# Nanobody recognition of a DUF1311 domain-containing protein

The target was a DUF1311 domain-containing protein from Alphaproteobacteria.

Target sequence: MKMIAAAVAVFVMTAPAWADMPIYDVKKHCDAVAAFGGTPSQSILNGCLNMEQSAYDRLKPVWNTLPTAMQNHCDQVATFGGGGSYSLLSGCVDQEISAAKANENFRFKR

Starting nanobody, numbered sequentially along the chain: EVQLVESGGGVVQPGGSLRLSCVASRITDDIALMAWYRQTPGNQRDWLATILSNPNKNYADSVKGRFTVSRDNAKNTVYLQMNSLRPEDTALYYCRDQRRGYWGQGTLVTVSS

All structures and changes in binding described here were predicted by computation, and none was observed experimentally.

## 1. D30R and T50A

The first design combined D30R in CDR1 with T50A in CDR2 and ranked worse than the starting nanobody. Asp30 had formed a salt bridge with target Lys101, whereas arginine only grazed target Glu104. Alanine lay against target Val62 and Thr65 but lacked the hydroxyl to keep Thr50's hydrogen bond to the Thr65 backbone. The nanobody also shifted, rearranging other contacts, so neither replacement could be blamed alone.

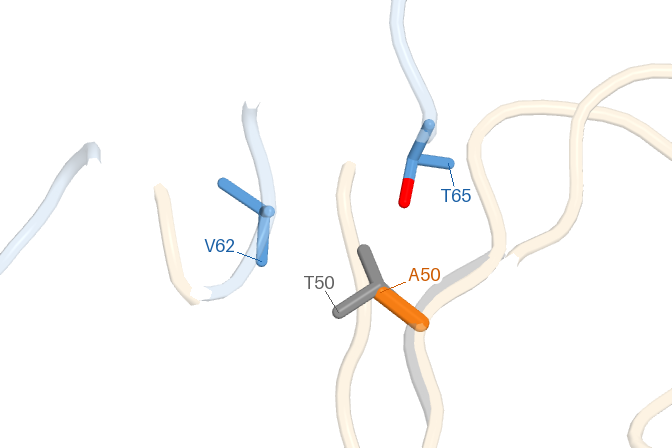
T50A near target Val62 and Thr65, with the old binder laid onto the new pose; close-ups show old side chains in gray, new ones in orange and target residues in blue. The close-ups each come from a single predicted structure, whose polar contacts are dashed; some don't hold up in repeat predictions, and the text doesn't count them.

## 2. K57S and R99T

With K57S in CDR2 and R99T in CDR3, the ranking was essentially unchanged. Lys57 had only brushed target Pro67, while Ser57 made a backbone-to-backbone hydrogen bond with target Thr68. Arg99 had rested against target Ile97, which the shorter threonine scarcely reached. A gain and a loss may have cancelled, and the starting nanobody remained the current lead.

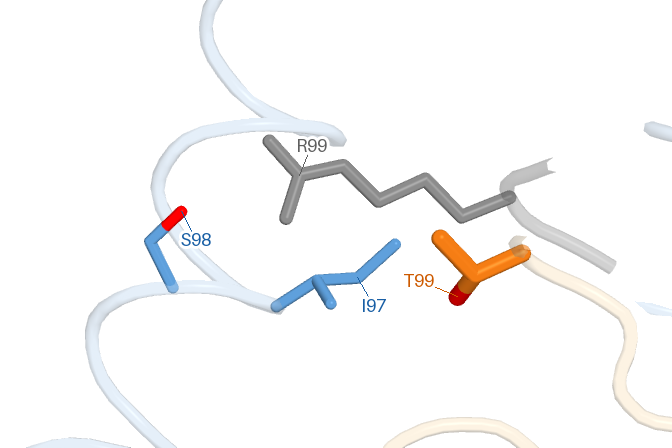
R99T beside target Ile97 and Ser98.

## 3. D30E and N58G

Pairing D30E in CDR1 with N58G in CDR2 was predicted to weaken binding greatly. Glutamate kept the charge of Asp30 but lost its salt bridge to target Lys101. Asn58 had lain against target Leu66 and hydrogen-bonded to its backbone, and glycine, having no side chain, made no lasting contact. Either loss could have contributed.

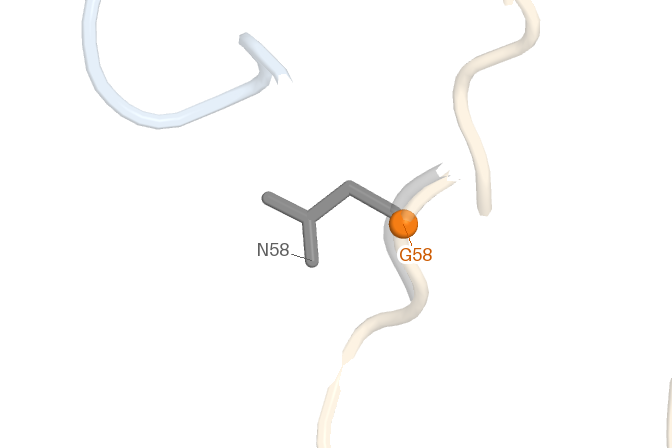
N58G, with the old binder laid onto the new pose and no target residue near enough to draw.

## 4. R96I

The CDR3 replacement R96I ranked worse than the current lead. Arg96 had made only glancing contact with target Val62, and isoleucine made no consistent contact at all. So small a change hardly explained the result; the arginine may have helped support the nanobody's own loop.

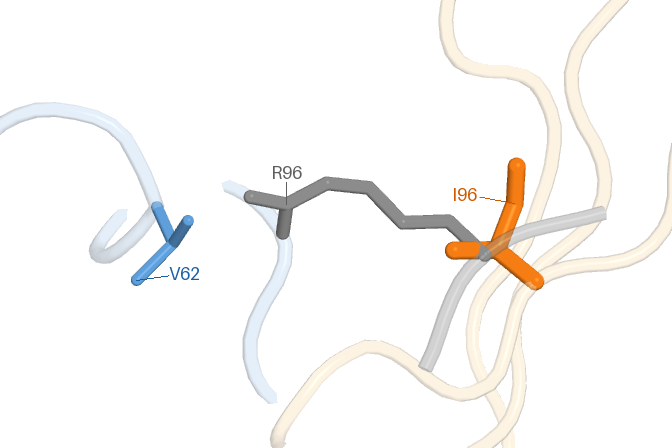
R96I near target Val62.

## 5. L52N and N56P

A design carrying L52N and N56P, both in CDR2, ranked far worse, and no reliable binding arrangement emerged. Leu52 had sat against target Ala100, while Asn56 skirted target Pro67 and Ala69. Asparagine put a polar amide at a nonpolar contact, and proline restricted the loop's backbone, so either might have been responsible.

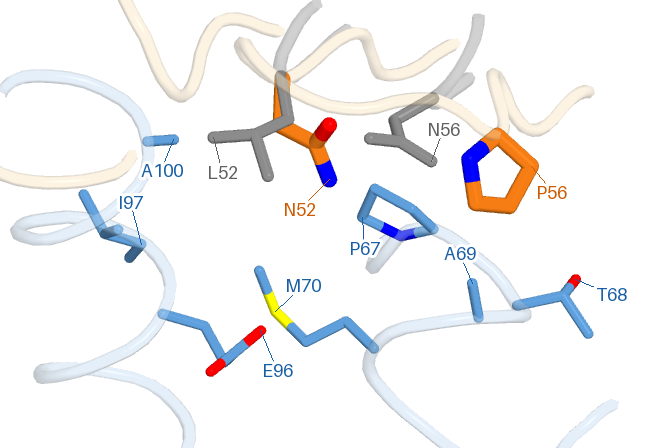
L52N and N56P laid onto the earlier pose, near target Pro67, Ala69, Met70, Ile97 and Ala100.

## 6. R99L

R99L, in CDR3, was predicted to strengthen binding, and this design became the current lead. Both arginine and leucine pressed against target Ile97, so the partner stayed the same while the chemistry changed. Leucine probably suited this hydrophobic helix residue better because it could cover it without bringing a charge into the interface.

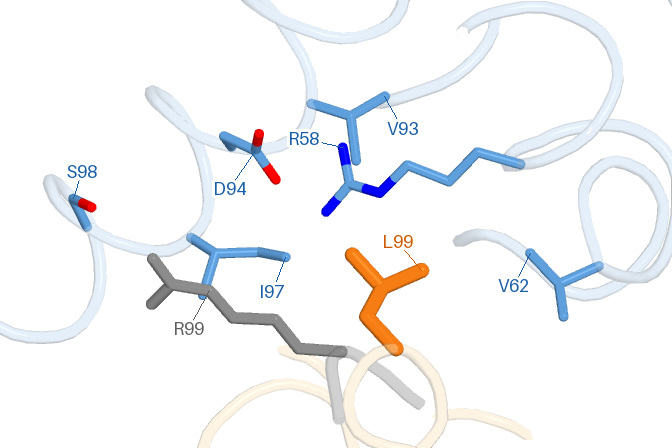
R99L among target Arg58, Val62, Val93, Asp94 and Ile97.

## 7. L33K and Q98V

Introducing L33K in CDR1 and Q98V in CDR3 gave a far worse ranking, with no dependable model of the complex. Leu33 had contacted target Pro67 and Ile97, a nonpolar setting likely to disfavor a charged lysine. Gln98 had lain against target Val62 and hydrogen-bonded to target Thr65, a bond that valine's side chain could not supply. The two effects could not be separated.

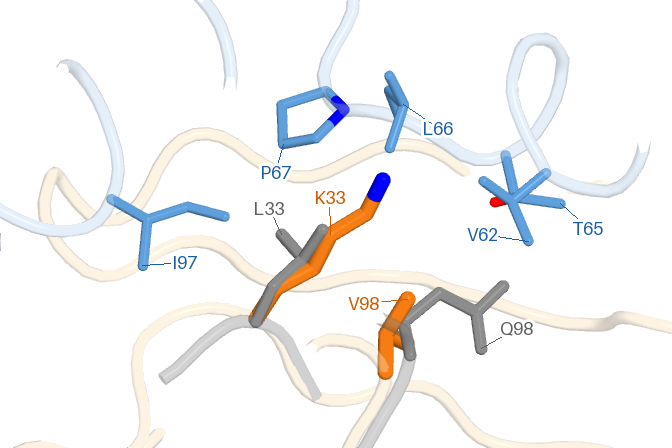
L33K and Q98V laid onto the earlier pose, near target Val62, Thr65, Pro67 and Ile97.

## 8. L99Q

The design with L99Q in CDR3 ranked worse. Glutamine still reached target Ile97, but neighboring Gln98 lost its contact with target Val62, and the nanobody's Arg100 came close to the like-charged target Lys101. The result suggested that reaching Ile97 was not enough and that a nonpolar side chain served better.

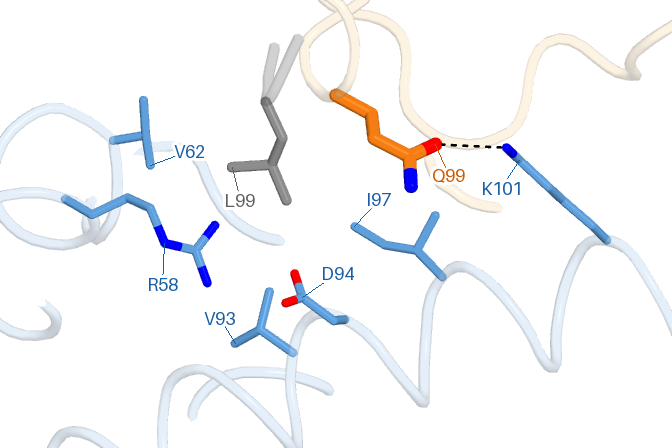
L99Q near target Val62, Ile97 and Lys101.

## 9. T50V

On its own, T50V in CDR2 was predicted to weaken binding sharply. Valine is almost the same shape as threonine, with a methyl group in place of the hydroxyl. It fitted against target Thr65 and Pro67, yet the hydrogen bond to the Thr65 backbone was gone. This close comparison implicated that bond as an anchor for which nonpolar contact could not substitute.

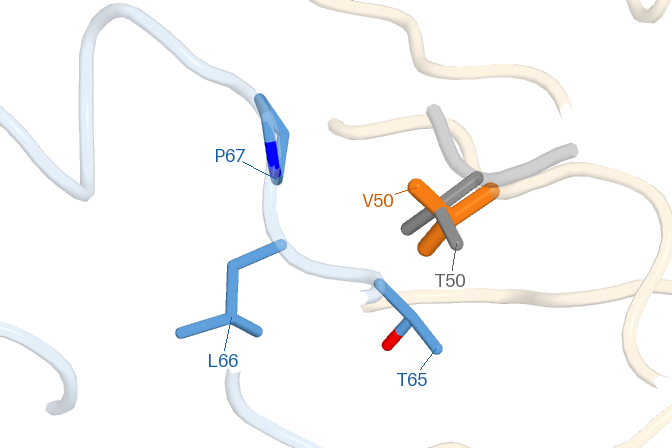
T50V beside target Thr65, Leu66 and Pro67.

## 10. D30E

Made alone, the CDR1 replacement D30E left the ranking about level, and the current lead was kept. The longer glutamate gave up the salt bridge and only skimmed target Lys101, so that ion pair appeared to contribute little. This pointed to N58G as the likely cause of the large drop in design 3, although that design had still carried Arg99.

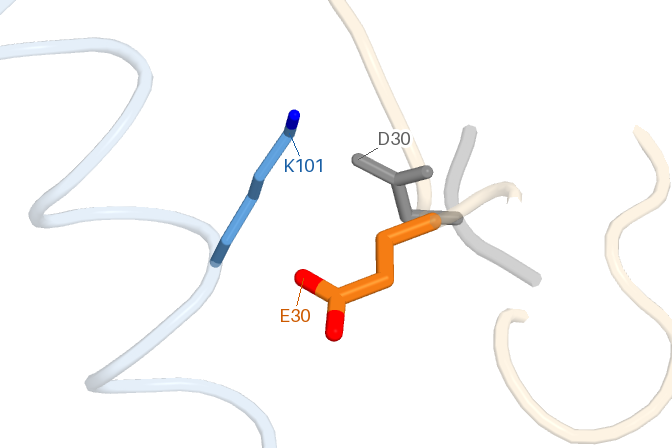
D30E beside target Lys101.

## 11. L33Y

L33Y in CDR1 ranked far worse than the current lead, and the nanobody could no longer be placed with confidence. Leucine had fitted against target Pro67 and Ile97. Tyrosine's rigid ring and hydroxyl were probably too bulky or too polar for that space, a reading consistent with the earlier design containing lysine there.

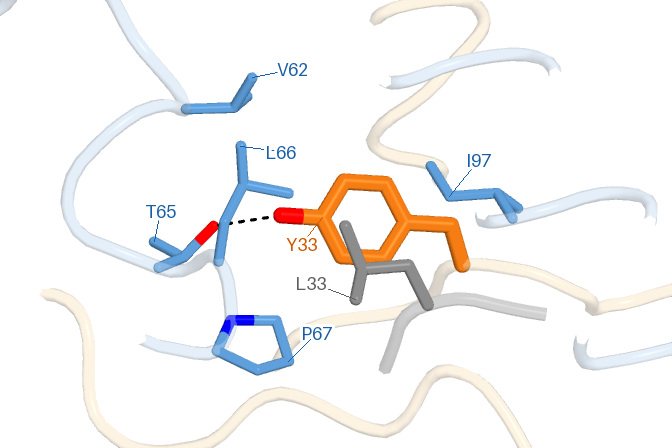
L33Y near target Val62, Thr65, Leu66, Pro67 and Ile97.

## 12. A32G and K57T

Together, A32G in CDR1 and K57T in CDR2 ranked better, and both were carried into the current lead. Position 32 remained at the fringe of target Ile97, and position 57 at the fringe of target Pro67 and Thr68. The contacts therefore offered no explanation. Altered loop conformation was a possibility, but neither replacement was tested separately.

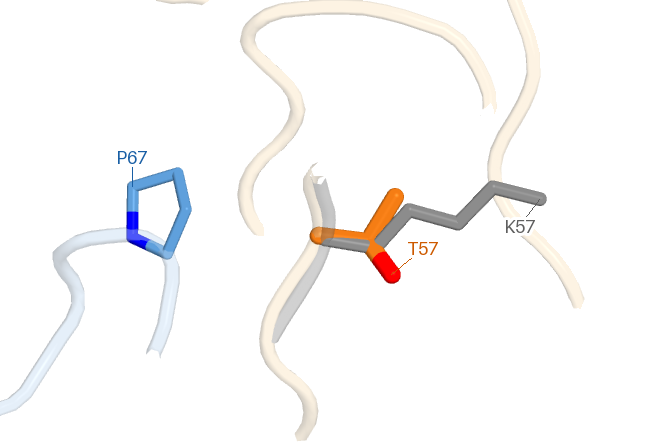
K57T near target Pro67.

## 13. T50Y

A large loss of binding was predicted for T50Y in CDR2, which yielded no trustworthy pose. Thr50 had nestled against target Thr65 and Pro67 while hydrogen-bonding to the Thr65 backbone. Tyrosine also carries a hydroxyl, but at the far end of a large ring. The site evidently needed that group on a short side chain.

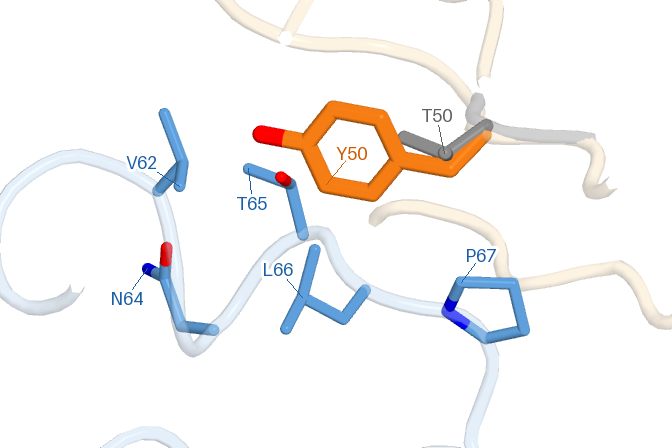
T50Y laid onto the earlier pose, near target Val62, Asn64, Thr65, Leu66 and Pro67.

## 14. D30S

The CDR1 replacement D30S made no appreciable difference to the ranking and was not retained. The salt bridge with target Lys101 gave way to a hydrogen bond to that residue involving backbone. Since both glutamate and serine were tolerated, the bridge seemed dispensable, perhaps because water competes well for such charges.

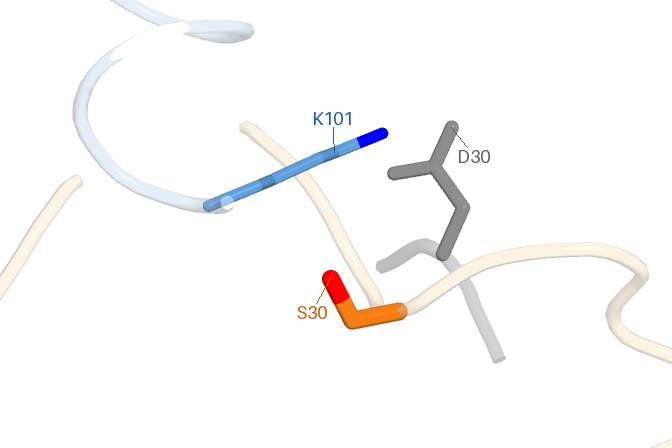
D30S beside target Lys101.

## 15. L52N and L99M

Combining L52N in CDR2 with L99M in CDR3 ranked far worse and left the binding arrangement uncertain. Leu52 had covered target Ile97 and Ala100, and Leu99 had also met Ile97. Methionine preserved nonpolar character, whereas asparagine did not. L52N, shared with design 5, was thus the stronger suspect, though it was never made alone.

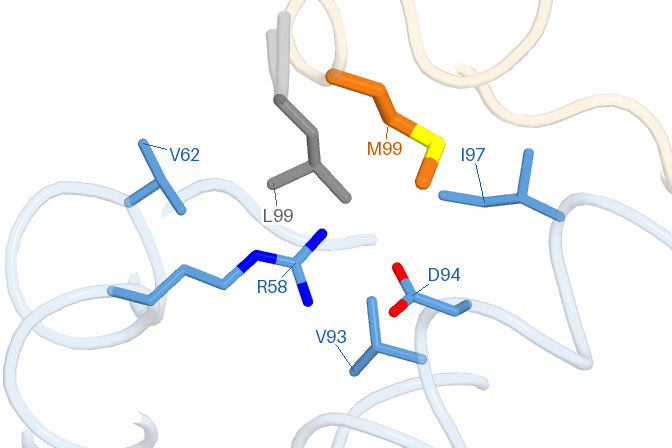
L99M laid onto the earlier pose, near target Val62, Val93 and Ile97.

## 16. S53T and N56L

The CDR2 pair S53T and N56L was predicted to strengthen binding, and the design became the current lead. Ser53 had made no persistent contact, while threonine just reached target Ala100. Asn56 had only brushed target Pro67, Ala69 and Met70, but leucine settled against the Pro67 ring. Binder Leu52 also gained contact with target Met70, and binder Asn58 with target Thr65. Fuller nonpolar coverage plausibly explained the gain, although the credit belonged to the pair.

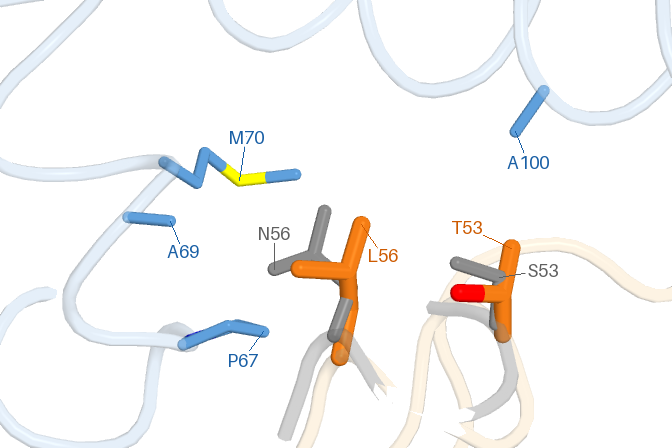
S53T and N56L near target Pro67, Ala69, Met70 and Ala100.

## 17. L52Y

With L52Y in CDR2, the design ranked far worse. Tyrosine kept leucine's contacts with target Met70, Ile97 and Ala100, extended to target Pro67 and Glu96, and hydrogen-bonded to the Glu96 backbone. These added contacts did not account for the decline. The ring may have crowded the site, or its hydroxyl may have been costly to bury.

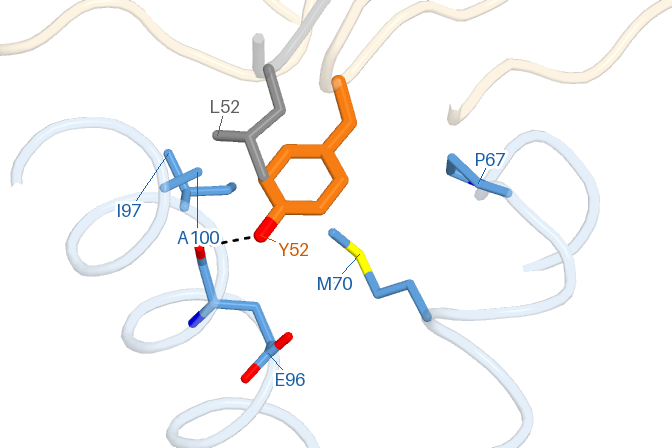
L52Y among target Pro67, Met70, Glu96, Ile97 and Ala100.

## 18. T57L

T57L, also in CDR2, was predicted to weaken binding. Like threonine, leucine only grazed target Pro67. Elsewhere, binder Leu52 lost contact with target Met70 and binder Asn58 with target Thr65, undoing gains from design 16. Position 57 may therefore have acted indirectly, by influencing how the loop presented its neighbors.

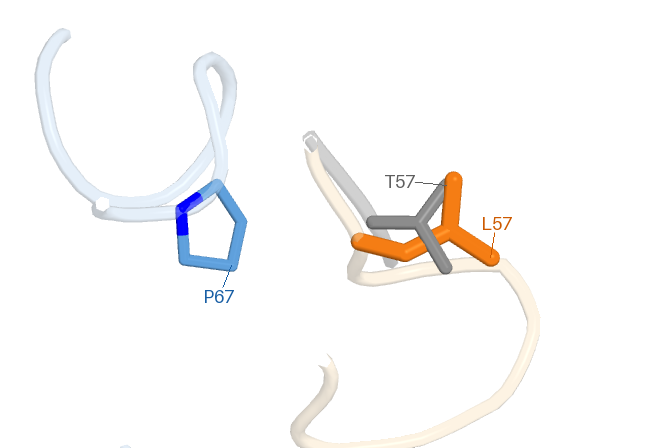
T57L near target Pro67.

## 19. L99E

The design bearing L99E in CDR3 ranked worse than the current lead. Glutamate stayed against target Ile97 and formed a salt bridge with target Lys101, as did binder Asp29. However, binder Gln98 lost contact with target Val62, and binder Asn58 with target Thr65. As with glutamine and arginine, a polar group seemed less suitable here than leucine, even with a complementary charge nearby.

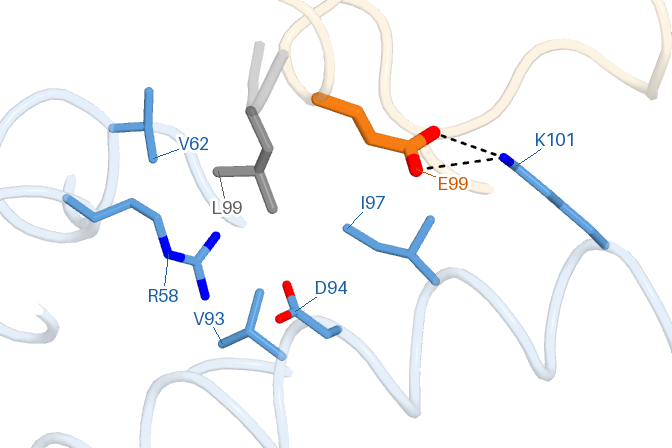
L99E near target Val62, Ile97 and Lys101.

## The final design and the target's preferences

Design 16 was the best overall. It carried A32G, S53T, N56L, K57T and R99L, ranked far better than the starting nanobody, and had a confidently predicted interface.

Final sequence: EVQLVESGGGVVQPGGSLRLSCVASRITDDIGLMAWYRQTPGNQRDWLATILTNPLTNYADSVKGRFTVSRDNAKNTVYLQMNSLRPEDTALYYCRDQLRGYWGQGTLVTVSS

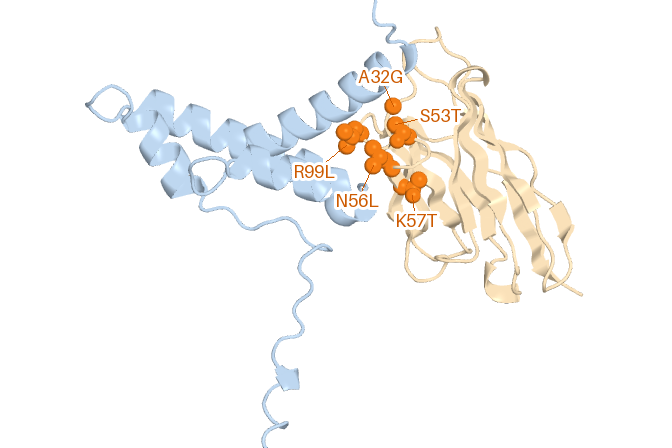
The final complex, with the target in pale blue, the binder in pale orange and side chains that differ from the start as orange spheres.

The predictions favored medium-sized aliphatic side chains over the target's nonpolar patch. Binder Leu33, Leu52 and Leu99 converged on target Ile97, with Leu52 extending to target Met70 and Ala100, while binder Leu56 covered target Pro67.

Around target Thr65, they favored precisely placed polar groups. Binder Thr50 hydrogen-bonded to the Thr65 backbone and binder Asn58 to the backbones of target Asn64 and Leu66. Binder Gln98 also bonded to Thr65, though it was never changed alone. The framework contacts, Trp47 with target Thr65 and Asn73 with target Glu104, went untested.

The predictions argued against tyrosine at binder positions 33, 50 and 52, removal of the Thr50 hydroxyl, polar or charged residues in place of Leu99, leucine at 57 and isoleucine at 96. Designs containing Lys33, Asn52 or Gly58 also fared poorly, always alongside another replacement. Salt bridges to target Lys101 offered little, and the best-ranked design relied on well-fitted leucines beside hydrogen bonds to the target's backbone.